Biochemist: The target is a bacterial iron-binding ferritin-like antioxidant protein.

Its sequence is: MHMDTGISTEDRAKIVDSLSTVLGDAFMLYLKTHNFHWNVTGPMFSTLHVMFEEQYTEQWNALDEIAERIRALGHFAPATSKRYVELSSIKEEPEVLSAKEMIRQLVEGNEILVRTMRQGVKVADDLDDFPTADMLTTRMEVHEKNAWMLRSFLEQGAGASQGDASSD

The starting minibinder is: SRRRSREEEALEEIDEDDVEYYEDMAEALEFMKKMFEEDLKKPKRKKKGKDPKRFRKYLKLFEKDEKSIRKILRRAR

Structure prediction before any mutation:
């Protein structure tokens, strides 16, 4: 059946390419956050164990939203671990890390995903796919808040040192 | 099999070089606690869609970990 929602077959494919990259990054961030929920140690265990769980749960639910948007645009969603690794810029973490390094990597991962989603918003908006642009804009806000909350644990020491080095 | 003993051992093995990091963590937890407490004081209309139970859960977690860290710092000083 030919789809006729007002966006051409060619334009839907371009949007799906962008959403597929978003999905890959989103899955890899979810997996890393879940990994760190399992493996975090130290005196902040109670806070981080719960915080990482809430973040990965929200991220996991959002995967469905992204993948089903791809389906609504008439394409099958990427759905294998190999494909997600290929699509994503977020690196897997094979080692068990300190809590501080876990937090730093999650800040990085949330920021990578925000940038990928920002590009997706531009593609979708340029092609009049307003539902996709709206969904990704909402997702960006979530990940920016996650990064801010995580970064707050680092900025008490690391952020100040980093600023001093770069400004000189 | 003694969970409390394992936690106490981890707390006693904090390197003195980590003291500044732990002080920074305690300050971050106190900041987050104050922020969540202020948000809970807002009228229900102004915090539309927020879950007070979630905020109260986090307040307990922040306080628990802050107390644990400050106990470590007192012993390390």

Structural biologist: Every structure and every effect on binding we discuss comes from computation, not experiment.

Biochemist: Binder D24 rests against target G157, and binder K64 hydrogen-bonds to target S46. How do D to P at position 24 and K to I at position 64 affect complex formation?

Structural biologist: It is predicted to be strongly disfavoured, with no reliable placement of the binder. Proline may disrupt helix 2, and isoleucine's side chain cannot hydrogen-bond. We keep the starting design.

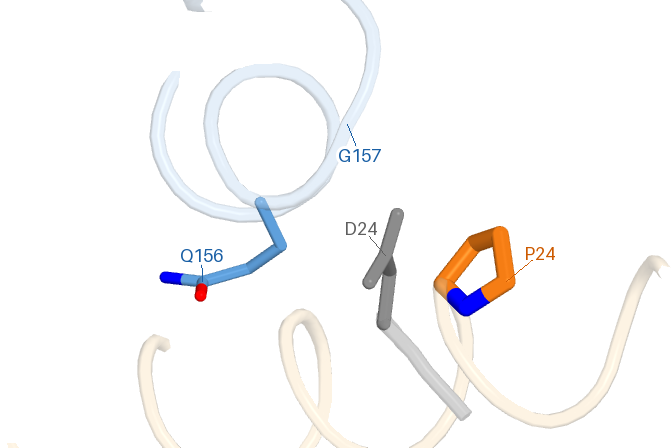
D to P at position 24, overlaid on the earlier pose, with the old side chain gray, the new orange, and target Q156 and G157 blue. In every panel, a dashed line is a polar contact in that particular model; the discussion ignores those that don't recur across predictions.

Biochemist: Binder I69, in helix 3, touches target P43. What's the verdict on I to V at position 69?

Structural biologist: Neutral, with predicted binding about the same. Valine still reaches that proline, as binder I72 now does, so the extra carbon seems dispensable. The starting design stays.

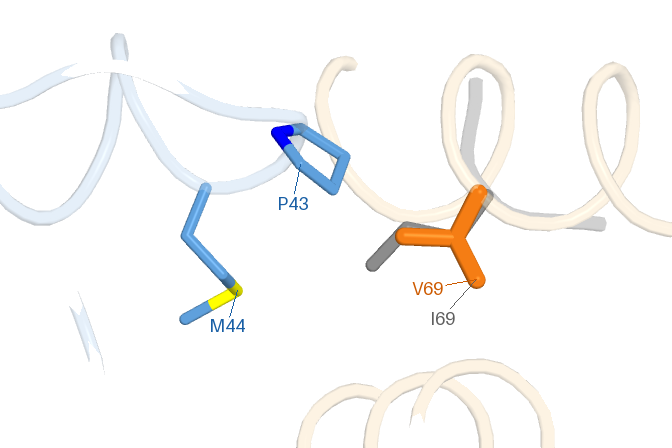
I to V at position 69, beside target P43 and M44.

Biochemist: Binder L61 touches target S46 and V50, and its backbone hydrogen-bonds to target T47. Does L to A at position 61 weaken the interaction?

Structural biologist: No, the modelled interaction tightens, making this the best design so far. Alanine keeps those contacts, and binder K57 gains a salt bridge to target E53, though binder Y58 and K64 lose hydrogen bonds. A smaller side chain may fit the target helix more comfortably.

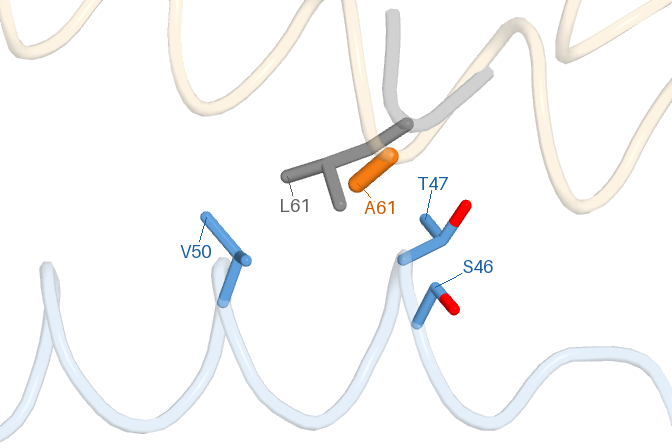
L to A at position 61, with target S46, T47 and V50.

Biochemist: In that design, binder Y22 touches target P43, and binder F36 meets target M149. Do Y to G at position 22 and F to M at position 36 leave binding unchanged?

Structural biologist: No, predicted binding falls sharply, and the bound arrangement becomes uncertain. Both aromatic rings go, and glycine may loosen helix 2. Neither mutation is kept.

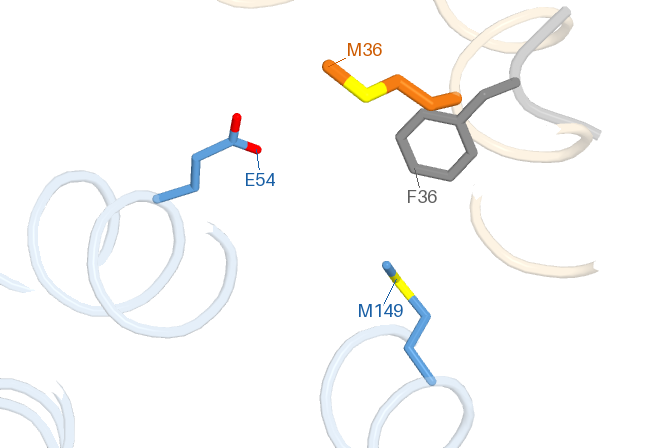
F to M at position 36, with target E54 and M149.

Biochemist: Binder F31 has no stable partner, while binder Y58 covers target V50, M51, E54 and M149. Predict the effect of F to V at position 31 with Y to L at position 58.

Structural biologist: Complex formation is predicted to be heavily disfavoured, so both are dropped. The binder shifts, V31 stays unengaged, and leucine reaches only target V50 and M51. Spanning that patch may take a ring.

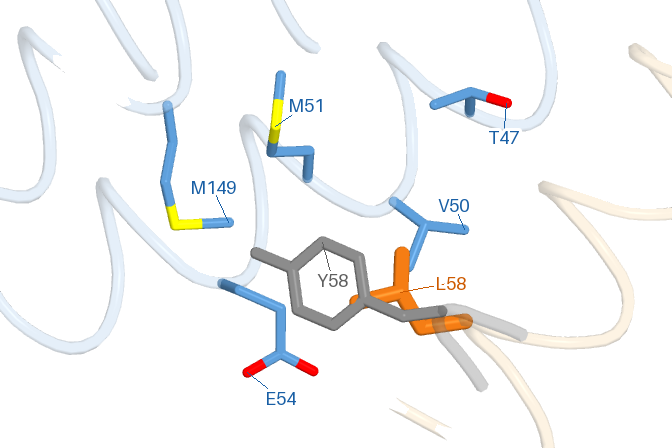
Y to L at position 58, facing target V50, M51, E54 and M149.

Biochemist: Binder M32 touches target W148 and F153, while binder K47, in a loop, has no lasting contact. What's the verdict on M to F at position 32 with K to R at position 47?

Structural biologist: Favourable: predicted binding improves, and both carry forward. Phenylalanine keeps those partners and adds target M149 and S152, while binder F31 gains target W148. Arginine remains unengaged, so aromatic packing is the likelier explanation, though it isn't isolated.

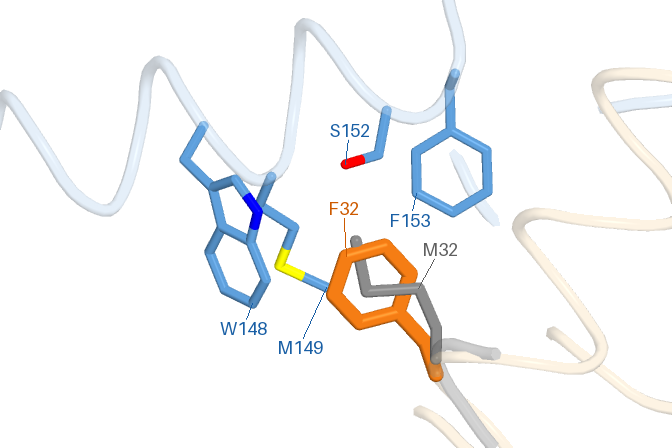
M to F at position 32, among target W148, M149, S152 and F153.

Biochemist: Binder M25 touches target M44, F153 and L154, and binder A28 meets target S152 and F153. Do M to N at position 25 and A to G at position 28 weaken the interaction?

Structural biologist: Yes, greatly, in the prediction, so we discard the pair. The binder moves, asparagine keeps only target M44, and glycine just grazes target F153. Losing alanine's methyl may cost both packing and helix stability.

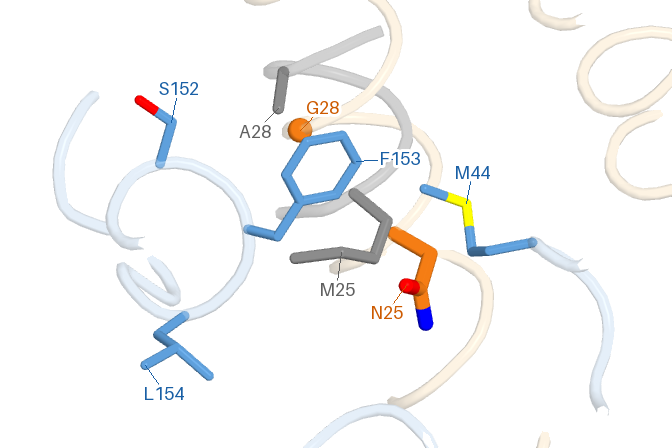
M to N at position 25 and A to G at position 28, with target M44, S152, F153 and L154.

Biochemist: Binder L29 contacts target M44, T47 and F153, and binder A61 contacts target S46 and V50. Do L to V at position 29 and A to S at position 61 leave binding unchanged?

Structural biologist: No, computed binding drops steeply. Serine keeps alanine's partners, but valine retains only target M44, suggesting it is too short to bridge the site. Neither is adopted.

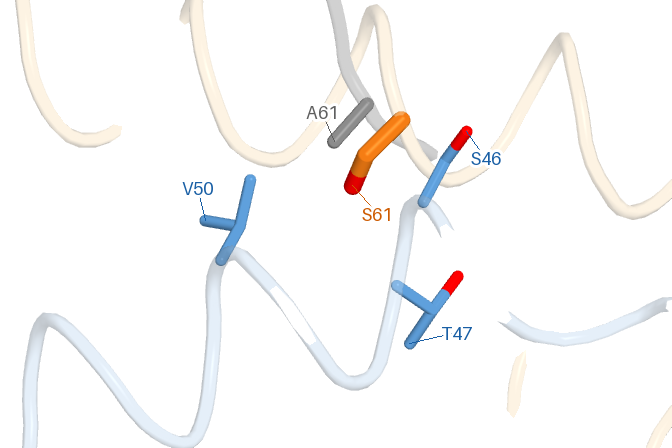
A to S at position 61, near target S46, T47 and V50.

Biochemist: Binder M25 still touches target M44, F153 and L154, while binder K60 has no regular partner. What do M to N at position 25 and K to R at position 60 do to complex formation?

Structural biologist: They are predicted to leave it essentially unaffected, and aren't kept. The binder shifts, asparagine holds only target M44, and arginine finds no partner. That points to glycine at position 28 as the earlier liability.

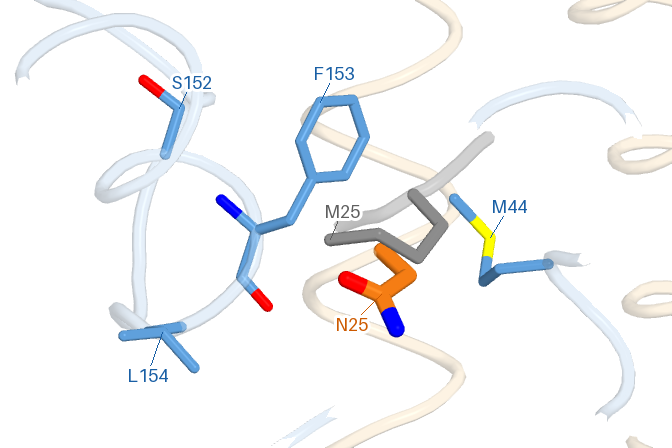
M to N at position 25, near target M44, F153 and L154.

Biochemist: Binder F31 lies against target W148, and binder F62 against target T47. What's the verdict on F to M at position 31 with F to Y at position 62?

Structural biologist: Unfavourable, with much weaker predicted binding, so both go. Each replacement keeps its partner, although binder Y21 and M25 lose target L154. The local contacts don't explain so large a loss.

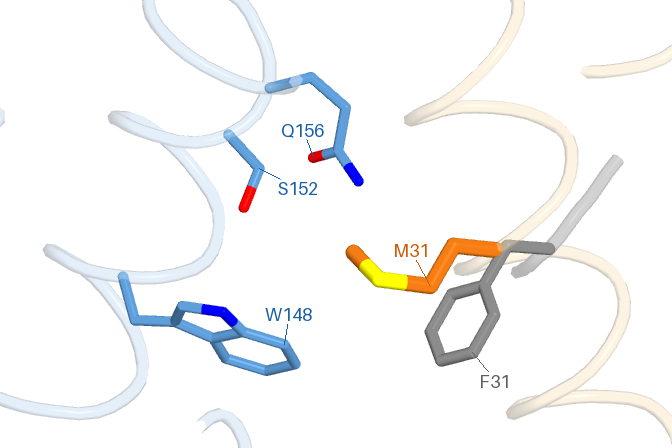
F to M at position 31, with target W148, S152 and Q156.

Biochemist: Binder Y21 touches target K100, L154 and E155, and binder F62 meets target T47. Do Y to E at position 21 and F to H at position 62 weaken the interaction?

Structural biologist: Yes, severely, according to the prediction, and no dependable complex emerges. More polar side chains may pack poorly at either spot. The best design so far stands.

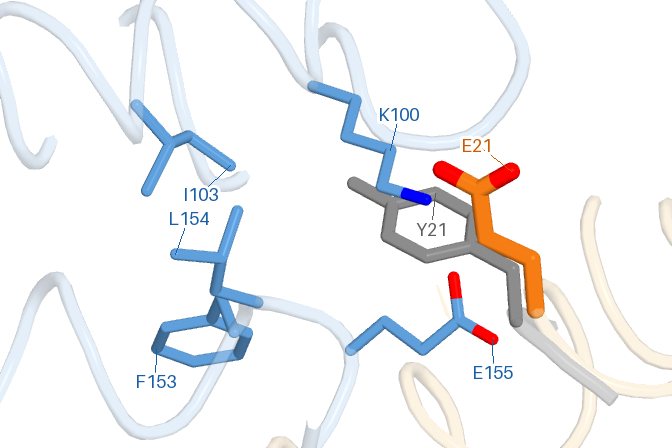
Y to E at position 21, overlaid on the earlier pose, with target K100, L154 and E155.

Biochemist: Binder Y21 has those same partners, and binder I72 touches target P43. Do Y to K at position 21 and I to A at position 72 leave binding unchanged?

Structural biologist: No, predicted binding goes down. Neither replacement holds a stable contact, so lost packing is a plausible cause. We set both aside.

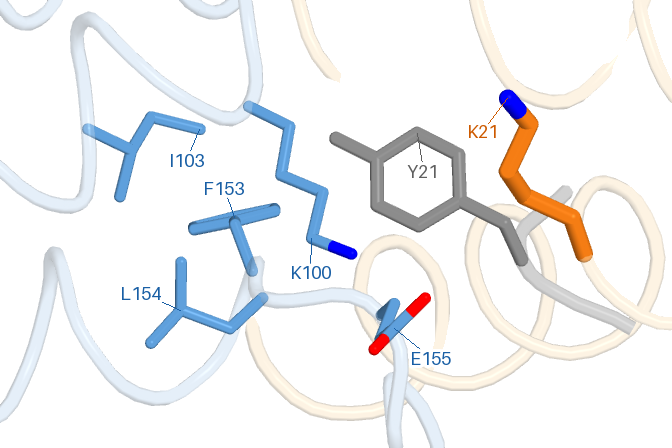
Y to K at position 21, with target K100, L154 and E155.

Biochemist: Binder F36 touches target M149. Predict the outcome of F to Y at position 36.

Structural biologist: Complex formation is expected to be about the same. Tyrosine only brushes that methionine, suggesting this contact contributes little. Phenylalanine stays.

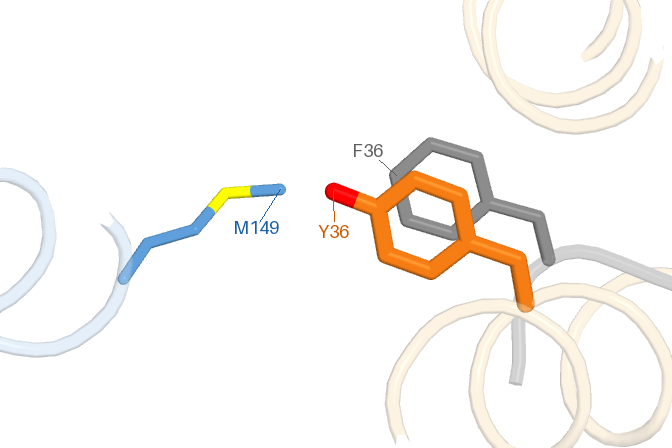
F to Y at position 36, beside target M149.

Biochemist: Binder M25 contacts target M44, F153 and L154, and binder F32 covers target W148, M149, S152 and F153. What's the verdict on M to Q at position 25 with F to D at position 32?

Structural biologist: Very unfavourable: predicted binding is far weaker, and the binder cannot be placed with confidence. Putting a charge against that largely nonpolar patch is probably costly, though glutamine may contribute. Both are rejected.

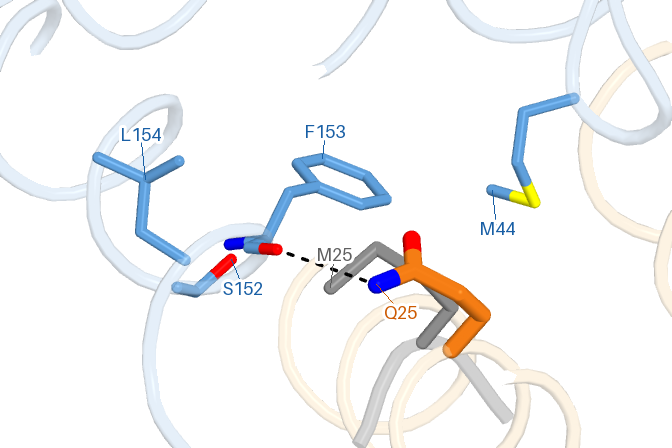
M to Q at position 25, with target M44, F153 and L154.

Biochemist: Binder M25 has those same contacts, while binder K57 touches target V50 and forms salt bridges with target E53 and E54. Do M to N at position 25 and K to R at position 57 weaken the interaction?

Structural biologist: No, it is predicted to tighten, giving a new best design so far. Asparagine touches target M44 and hydrogen-bonds to the backbone of target F153. Arginine keeps lysine's partners, and its broad charged group may suit the paired glutamates better. Asparagine brings no gain in the earlier pairings, so arginine or the combination may be responsible.

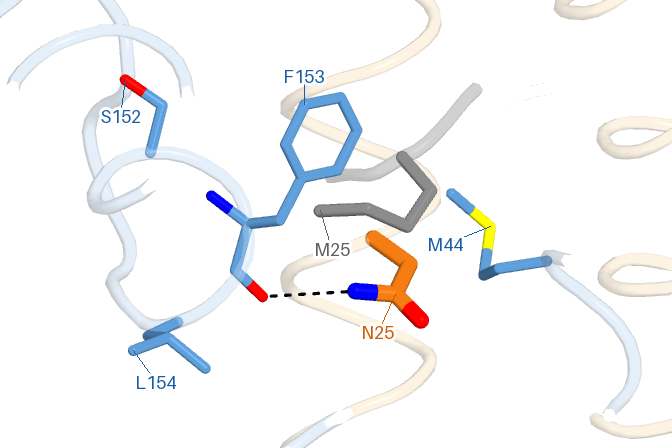
M to N at position 25, with target M44, S152, F153 and L154.

Biochemist: Binder I69 now touches target P43 and M44. Does I to V at position 69 leave binding unchanged here?

Structural biologist: Yes, essentially unchanged in the prediction. Valine keeps only target M44, again suggesting a tolerant position. We retain isoleucine.

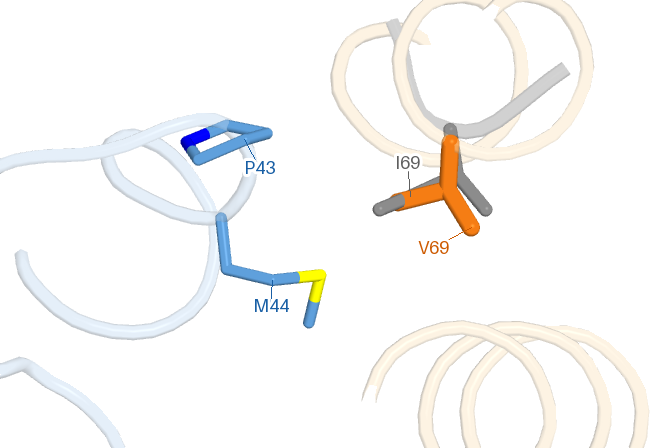
I to V at position 69, near target P43 and M44.

Biochemist: Binder S5 sits in a loop without a persistent target contact. How does S to G at position 5 affect complex formation?

Structural biologist: It is predicted to be unaffected. Glycine makes no stable contact either, probably being too far away. Serine stays.

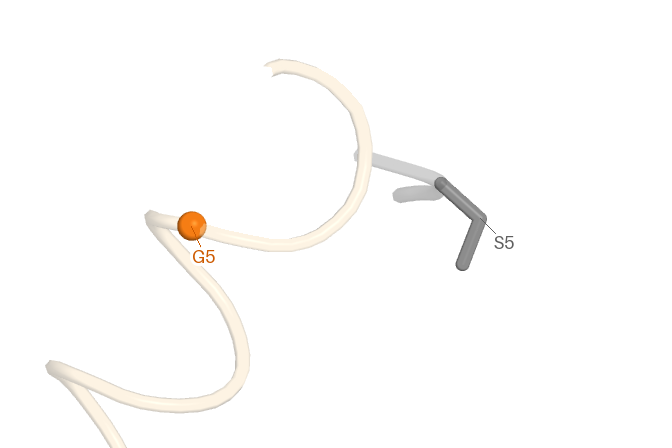
S to G at position 5, with the old binder overlaid on the new pose and no target residue close enough to draw.

Biochemist: Binder L29 touches target M44, T47 and F153, while binder F36 now just skims target M149. What's the verdict on L to I at position 29 with F to Q at position 36?

Structural biologist: Unfavourable, with far weaker predicted binding and no trustworthy bound arrangement. Isoleucine, like valine, branches near the backbone and may fit poorly here, though glutamine could also matter. Neither is kept.

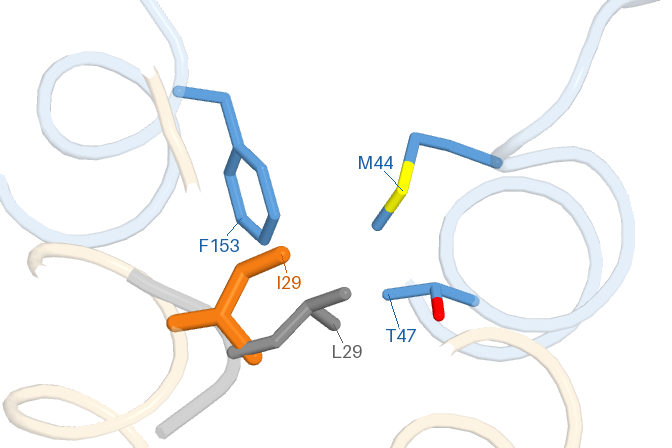
L to I at position 29, with target M44, T47 and F153.

Biochemist: Which design is best overall?

Structural biologist: The one combining M to N at position 25, M to F at position 32, K to R at positions 47 and 57, and L to A at position 61. It is predicted to bind far better than the start, with a confidently modelled interface.

Its sequence is: SRRRSREEEALEEIDEDDVEYYEDNAEALEFFKKMFEEDLKKPKRKRKGKDPKRFRRYLKAFEKDEKSIRKILRRAR

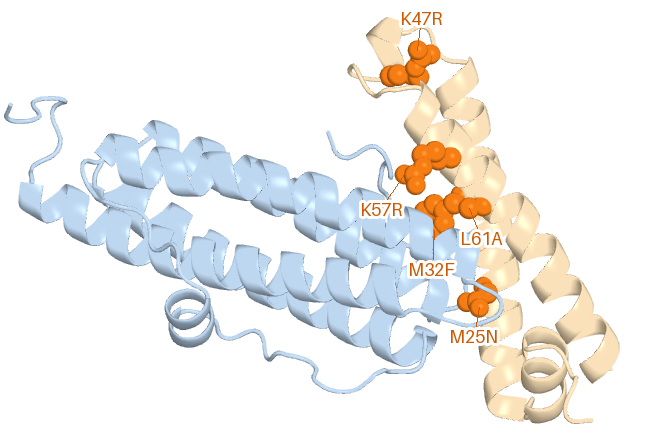
The final complex, with the target pale blue, the binder pale orange, and side chains that differ from the start as orange spheres.

Biochemist: What does this target want from a binder?

Structural biologist: The predictions favour two helices combining nonpolar packing with polar anchors. On binder helix 2, they favour an aromatic ring at position 32 against target W148 and F153, leucine at 29 bridging target M44 and F153, alanine at 28, and aromatics at 21, 22 and 31. Position 25 accepts methionine or asparagine.

On helix 3, they favour arginine at 57 beside target E53 and E54, tyrosine at 58 across target V50 and M51, a small alanine at 61, and phenylalanine at 62. Binder D65 hydrogen-bonds to target S46 and T47, though no mutation probes it. Position 69 accepts isoleucine or valine.

They argue against proline or glycine in helix 2, charge at 21 or 32, and branching near the backbone at 29. Most of these preferences are inferred from paired mutations; only the gain from alanine at 61 is isolated.